Side-Chain Substitutions in a Minibinder Against a Nucleotidyl Transferase Domain

The target is a polymerase nucleotidyl transferase domain-containing protein from Desulfoferula mesophilus.

Target sequence, possibly a single domain of the protein: MLESHQVVRASVFGSLARGEESPESDVDLLVDFGPNRKSLFDLQDLQDDLERVLARKVDLVLFNSIKPRLKPKILAEQIPVL

Starting minibinder sequence: SSKEEEIEEIYKEYLKKYEEIAERKAAKQGNKNAKKILRRYLIIGAIIAALVIIANKDMSPKEIRKKLDEFLKKYKAQ

This is the structural model for those sequences.
């Protein structure tokens, strides 16, 4: 059911987006739940599931939580994946 | 098989499709960067597949396929 979609967009940023990743690099992802009301516990659950499937560390950041000084760089380098 | 088994098979199927596209993209570079480009695209493809499946757990297998096809097309165009 599409209304159960809890992530409405996602992008890769960081070393993977810049082509600077190593085999051991964390995956940095921006996620947006859109109008869906999600807690930080829901974000942590998503992170745990992704880490299990991808077998590597995942750092999830909400689009609205990007540190202001980092925002221009992150938004310029991001690669949409969802 | 259970829904979980069906979804896992879909994930494996689409990882293979993403891998084939990544191999073609890496081959277009025709140089020493090809291995790094392959790894990058494989990781990105895996992230797309995982996000569609895990982030939207309530989807039916049919809906998951449809979403994965949409992103496969975008991934191929990159």
């Amino acid at each position: 059911m599409l209304e159960s979609h809890q992530v409405v967009r996602a992008s890769v940023f960081g070393s993977l987006a810049r082509g600077e990743e190593s085999p051991e690099s964390d995956v940095d992802l921006l996620v947006d739940f859109g109008p869906n009301r999600k807690s930080l516990f829901d974000l942590q659950d998503l992170q745990d599931d992704l880490e299990r499937v991808l077998a590597r560390k995942v750092d999830l950041v909400l689009f609205n939580s990007i540190k202001p000084r980092l925002k221009p760089k992150i938004l310029a380098e991001q690669i949409p994946v969802l | 098989s259970s829904k979980e088994e069906e979804i896992e098979e879909i994930y494996k199927e689409y990882l293979k499709k993403y891998e084939e596209i990544a191999e073609r993209k890496a081959a277009k570079q025709g140089n020493k960067n090809a291995k790094k480009i392959l790894r990058r695209y494989l990781i990105i493809g895996a992230i797309i597949a995982a996000l569609v499946i895990i982030a939207n757990k309530d989807m039916s297998p049919k809906e998951i396929r449809k979403k994965l096809d949409e992103f496969l097309k975008k991934y191929k165009a990159q």

All structures and changes in binding described here are computed predictions, and none has been checked by measurement.

Round 1 makes two substitutions in the binder's third helix, L68M and F71K, and the result is predicted to bind far more tightly than the starting design. Position 68 has no lasting contact with the target as either leucine or methionine. Phe71 lies against the target's Val81 and Leu82, whereas Lys71 keeps only Leu82. Nearby packing also adjusts, with the binder's Ala55 reaching target Leu82 and its Ile54 trading target Asp49 for Leu46. A flexible lysine may suit this spot better than a rigid ring, but the effects of the two substitutions cannot be separated. Both are kept, and this design becomes the reference, the best so far and the one on which new substitutions are made.

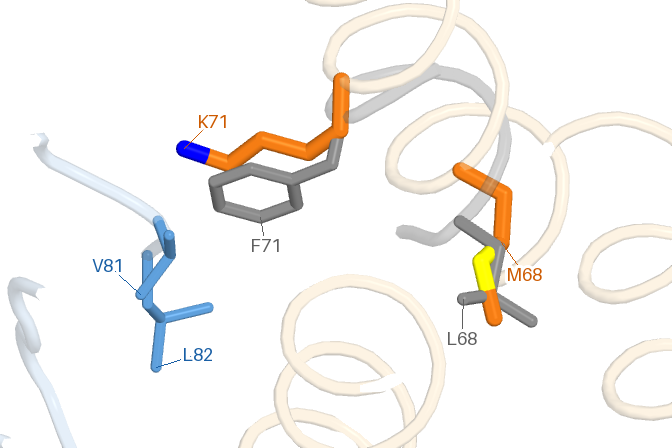
F71K and L68M, with old side chains in gray, new ones in orange, and the target's Val81 and Leu82 in blue. In every panel, a dashed line is a polar contact in that particular model; the description keeps to bonds found in a majority of the models.

Round 2 introduces A55L in the second helix, and computed binding goes up. Alanine touches only the target's Leu82, while leucine spans His5, Val7 and Leu82. The longer side chain probably fills nonpolar space that a methyl group leaves open. Elsewhere, the binder's Arg39 gains a salt bridge to target Glu21. The Leu55 design becomes the reference.

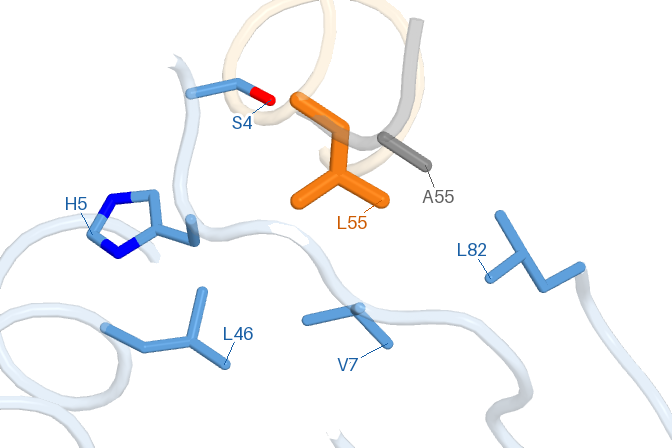
A55L among target residues Ser4, His5, Val7, Leu46 and Leu82.

In round 3, Q29E in the first helix leaves predicted binding about the same. Neither glutamine nor glutamate holds a contact with the target, so the added charge has no evident partner there. The reference keeps Gln29.

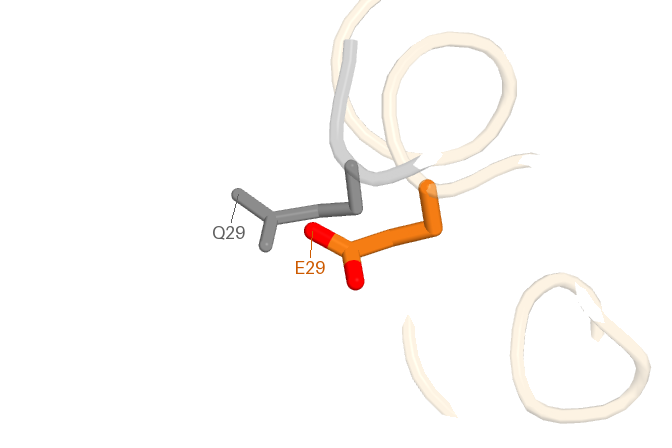
Q29E, with no target residue near enough to be shown.

Round 4 tests L51A in the second helix, and the variant comes out far behind in the prediction. Leu51 bridges the target's Leu50 and Val81, but alanine only grazes Val81. The neighboring binder residue Leu55 also loses target His5. Shortening the side chain probably leaves a cavity in the hydrophobic interface, for which new contacts elsewhere do not compensate. Leu51 stays.

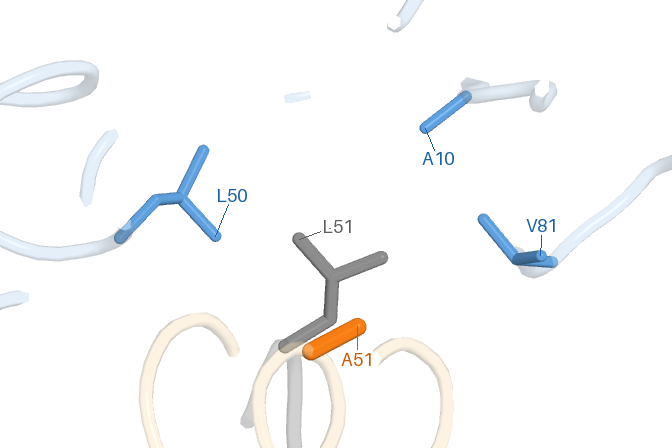
L51A beside the target's Ala10, Leu50 and Val81.

With I47W in round 5, also in the second helix, predicted binding is much weaker. Ile47 sits against a nonpolar cluster formed by the target's Val27, Leu54 and Val81. The tryptophan variant cannot be placed reliably on the target, so its contacts cannot be interpreted. A reasonable inference is that the broad indole ring does not fit where a compact, branched side chain does. The reference is unchanged.

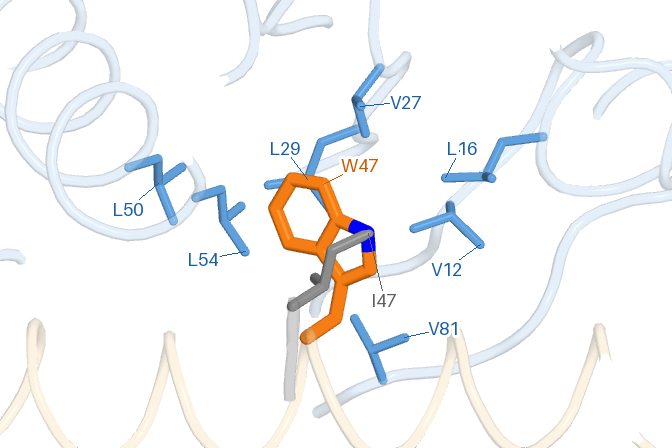
I47W with target residues including Val27, Leu29, Leu54 and Val81.

Round 6 makes L55F, which gives a much poorer predicted binder. Phenylalanine keeps leucine's contacts with the target's His5, Val7 and Leu82 and adds Leu46, but the binder's Leu51 parts from target Val81. The ring may be accommodated only at the expense of the packing beside it. Touching more of the target does not necessarily mean fitting it better, and Leu55 is retained.

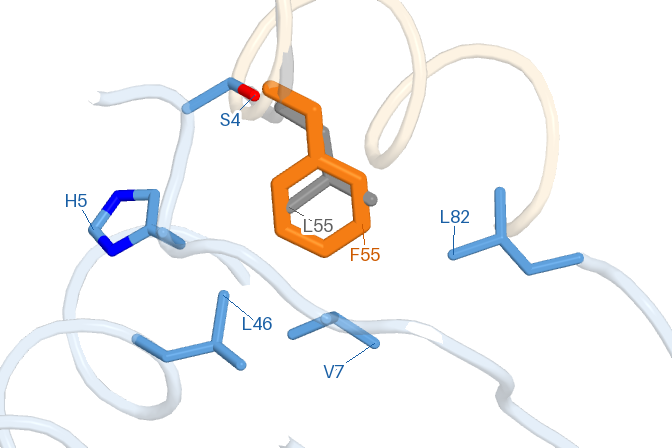
L55F surrounded by the target's Ser4, His5, Val7, Leu46 and Leu82.

Round 7 tries L55Q at the same position, and the design is predicted to bind more weakly. Gln55 makes a backbone hydrogen bond to target Ser4 and bonds to the main chain of target Gln6 and Val7. Of leucine's packing partners it keeps only Val7, and the binder's Leu51 again loses target Val81. An amide must shed water to enter an interface, so its hydrogen bonds may not repay the lost nonpolar packing. The substitution is dropped.

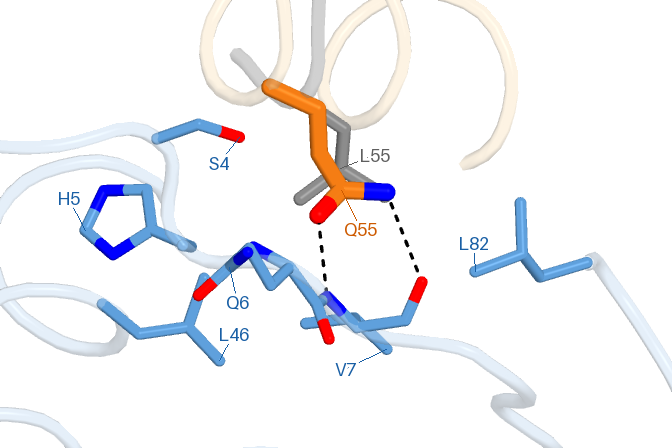
L55Q with target residues Ser4, His5, Gln6, Val7, Leu46 and Leu82.

In round 8, D58P alters the loop after the second helix, and computed binding goes down. Asp58 rests against the target's Leu2, which proline scarcely reaches. Proline also restricts the backbone and lacks an amide hydrogen, so an altered loop shape could contribute along with the weakened contact. Asp58 remains.

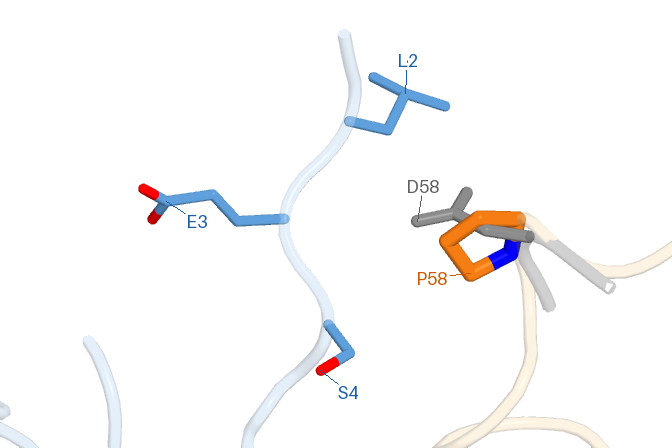
D58P near the target's Leu2, Glu3 and Ser4.

Round 9 combines K36I and I48V in the second helix, and the pair comes out behind in the prediction. Lys36 only brushes target Glu21, and Ile36 is similarly marginal against Gly19 and Glu21. Val48 keeps the contact that Ile48 makes with target Val81, while the binder's Ile43 loses target Arg56. These small differences do not clearly explain the result or assign it to either substitution. Neither is kept.

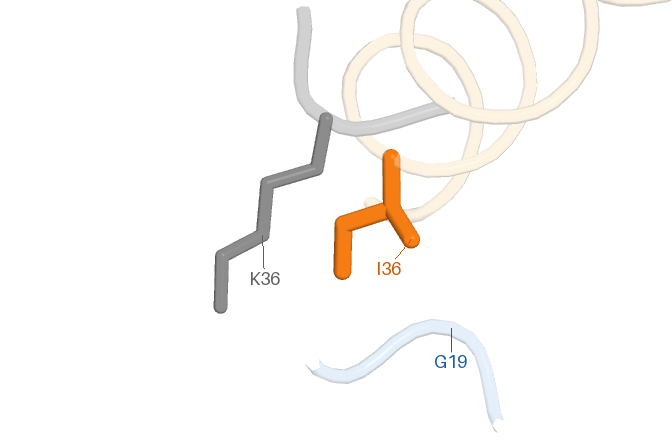
K36I next to target Gly19.

Round 10 pairs E19R in the first helix with I54P in the second, and predicted binding is weaker. Position 19 does not engage the target before or after. Ile54 lies against the target's Asp49, Leu50 and Val53, but in the variant the binder shifts and Pro54 meets Leu2, Glu3 and Ser4 instead. The binder's Tyr11 leaves target Val53, and its Ile47 leaves target Val27. Proline's tendency to disrupt helices makes it the likelier cause, although it is not tested alone. The reference stands.

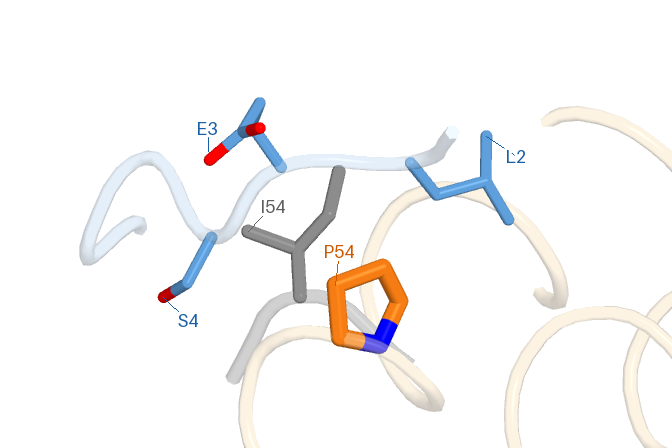
I54P, with the old binder laid onto the new pose, beside target Leu2, Glu3 and Ser4.

Round 11 introduces L38A in the second helix and yields a better predicted binder. Neither side chain makes a persistent contact with the target, and the only change noted at the interface is that the binder's Ile43 loses target Arg56. The contacts therefore do not explain the gain. Alanine favors helices, and an indirect effect on the binder's own fold is possible. The Ala38 design becomes the reference.

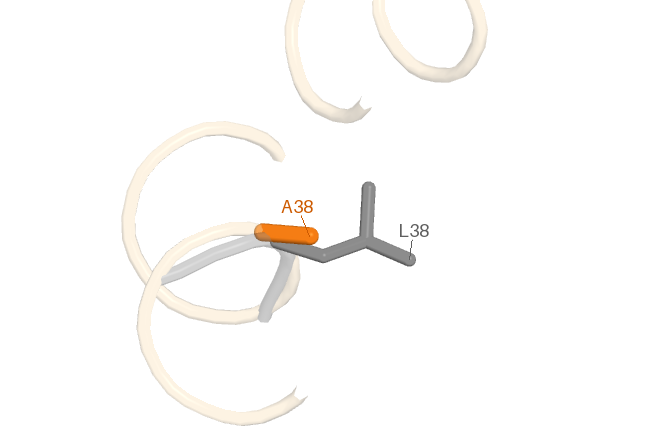
L38A, with no target residue within drawing distance.

In round 12, I44V and L55Y are made together in the second helix, and computed binding goes down sharply. Position 44 exchanges target Leu16 for Val81. Tyr55 hydrogen-bonds to the backbone of target His5 and lies against His5, Gln6, Val7 and Leu46, giving up Leu82. Farther along the interface, the binder's Arg40 loses its hydrogen bond to target Leu16. The result resembles that for Phe55, but this round alone cannot divide the loss between the substitutions. Both are discarded.

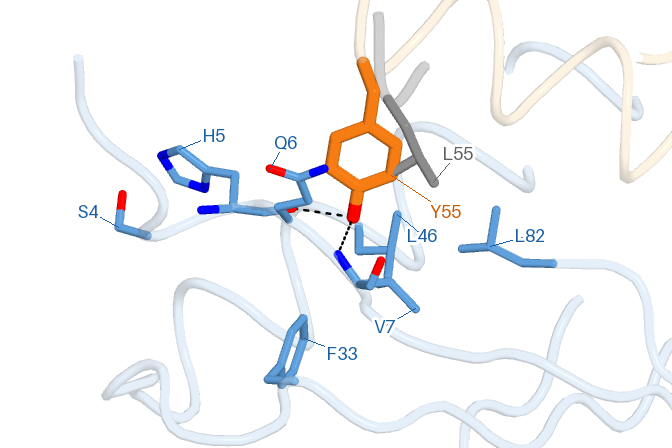
L55Y in the double variant, with target residues including His5, Gln6, Val7, Leu46 and Leu82.

Round 13 makes L55Y alone, and this design is also predicted to bind far more weakly. Tyrosine bonds to the backbone of target His5 and Val7 and contacts His5, Gln6 and Val7, again without Leu82. The binder's Ile44 loses target Leu16, and its Ile47 loses target Val81. Tyrosine is thus sufficient for a large loss without I44V. Together with L55F, this suggests that an aromatic ring here disturbs how the rest of the helix sits. Leu55 stays.

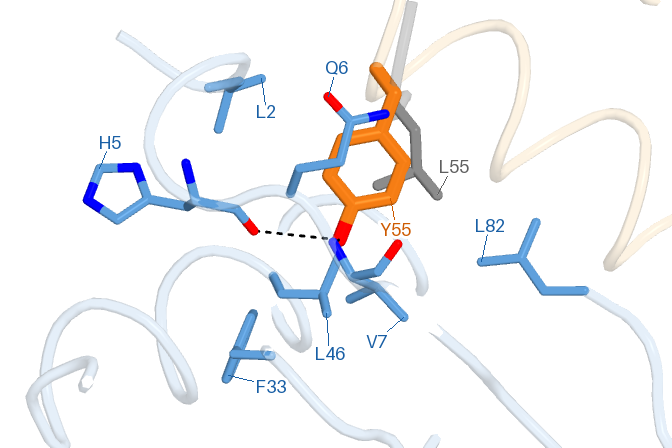
L55Y alone, with target residues including Leu2, His5, Gln6, Val7 and Leu82.

Round 14 combines R40L and L51M in the second helix, giving a poorer predicted binder. Arg40 hydrogen-bonds to the backbone of the target's Leu16 and Ala17 and lies along Glu21. A leucine side chain cannot donate such bonds and simply rests on Leu16. Met51 keeps target Leu50 but loses Val81, and the binder's Leu55 loses target Leu82. Each substitution removes a plausible source of binding, so either or both may be responsible. Neither is carried forward.

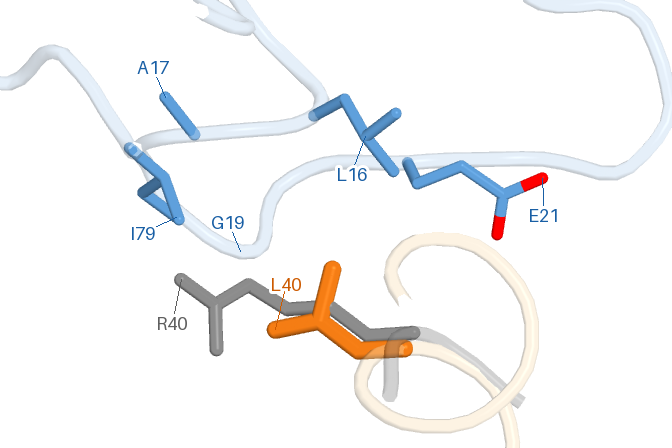
R40L beside the target's Leu16, Ala17, Gly19, Glu21 and Ile79.

With L51N in round 15, the design comes out behind in the prediction. Asparagine replaces leucine's packing against target Leu50 and Val81 with a hydrogen bond to the Val81 backbone. The binder's Leu55 loses target Leu82, and its Asp58 approaches the like-charged target Glu3. As with alanine, the likely problem is that the side chain no longer spans the nonpolar gap that leucine fills. Leu51 is retained.

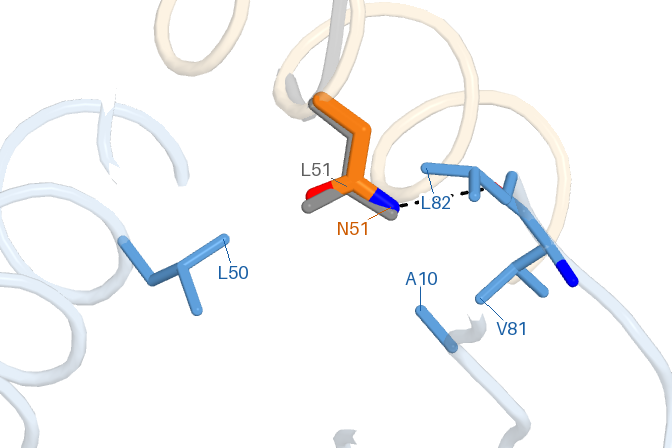
L51N among target residues Ala10, Leu50, Val81 and Leu82.

Round 16 tests I47H, and predicted binding is far weaker. In the current reference, Ile47 contacts the target's Val27, Leu29, Leu54 and Val81, of which histidine keeps only Val27 and Leu54. Those side chains offer no hydrogen-bond partners to a polar ring. Taken with the tryptophan result, this suggests that the site needs both nonpolar character and a compact aliphatic shape. Ile47 remains.

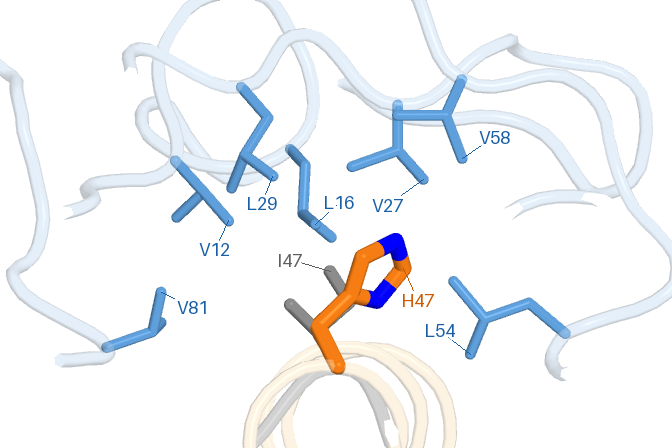
I47H with target residues including Val12, Val27, Leu29, Leu54 and Val81.

In round 17, R39S in the second helix leaves computed binding essentially level. Arg39 bonds to the backbone of target Glu21 and lies against Pro23, whereas serine maintains no contact. These interactions appear dispensable, perhaps because water can readily take their place. With no gain to keep, the reference retains Arg39.

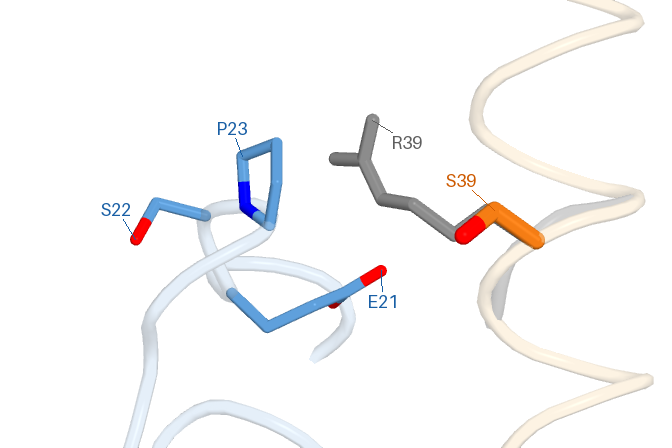
R39S near the target's Glu21, Ser22 and Pro23.

Round 18 places N31G in the loop between the first two helices, and the variant is predicted to bind about as tightly as the reference. Neither residue settles against the target. The binder's Arg39 loses its hydrogen bond to target Glu21, consistent with that bond contributing little. Asn31 stays.

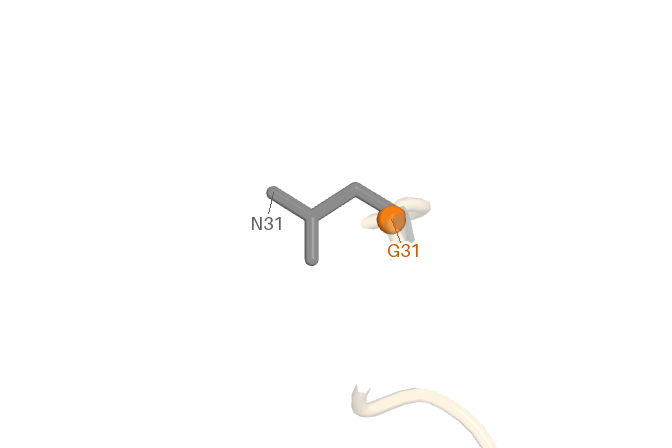
N31G, with no target residue close enough to appear.

The best design overall is the reference established in round 11. It carries L38A, A55L, L68M and F71K, is predicted to bind far more tightly than the starting design, and has a confidently modelled interface.

Final sequence: SSKEEEIEEIYKEYLKKYEEIAERKAAKQGNKNAKKIARRYLIIGAIIAALVIILNKDMSPKEIRKKMDEKLKKYKAQ

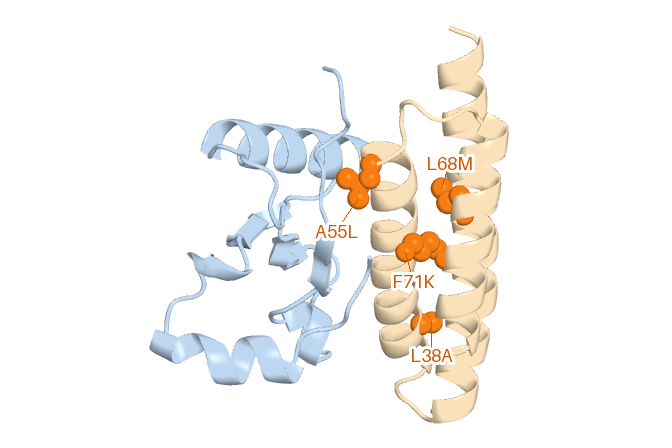
The final complex, with the target in pale blue, the binder in pale orange, and side chains that differ from the start as orange spheres.

Against this target, the predictions favor a helix that presents a closely fitted aliphatic face. Binder position 47 does best as isoleucine, against the target's Val27, Leu29, Leu54 and Val81. Position 51 favors leucine between target Leu50 and Val81, and position 55 favors leucine against target His5, Val7 and Leu82. The binder's Ile43, Ile44, Ile48, Ala50 and Ile54 extend this face, joined by Tyr11 from the first helix, although none is tested in isolation.

Polar contacts border this core in the model. The binder's Arg40 bonds to the backbone of target Leu16 and Ala17, its Lys57 pairs with target Asp49, and its Lys71 bonds to the backbone of target Leu82. These are reasonable to retain, with Met68 alongside Lys71, though their separate contributions are unknown. Elsewhere on the binder, Ala38 is favored without touching the target, and positions 29, 31 and 39 tolerate the substitutions tried.

The predictions disfavor aromatic rings at binder positions 47 and 55, alanine at 51 and 55, and proline at 58 and probably at 54. They also disfavor trading the nonpolar packing at 51 or 55 for an amide, even one that forms new hydrogen bonds to the target.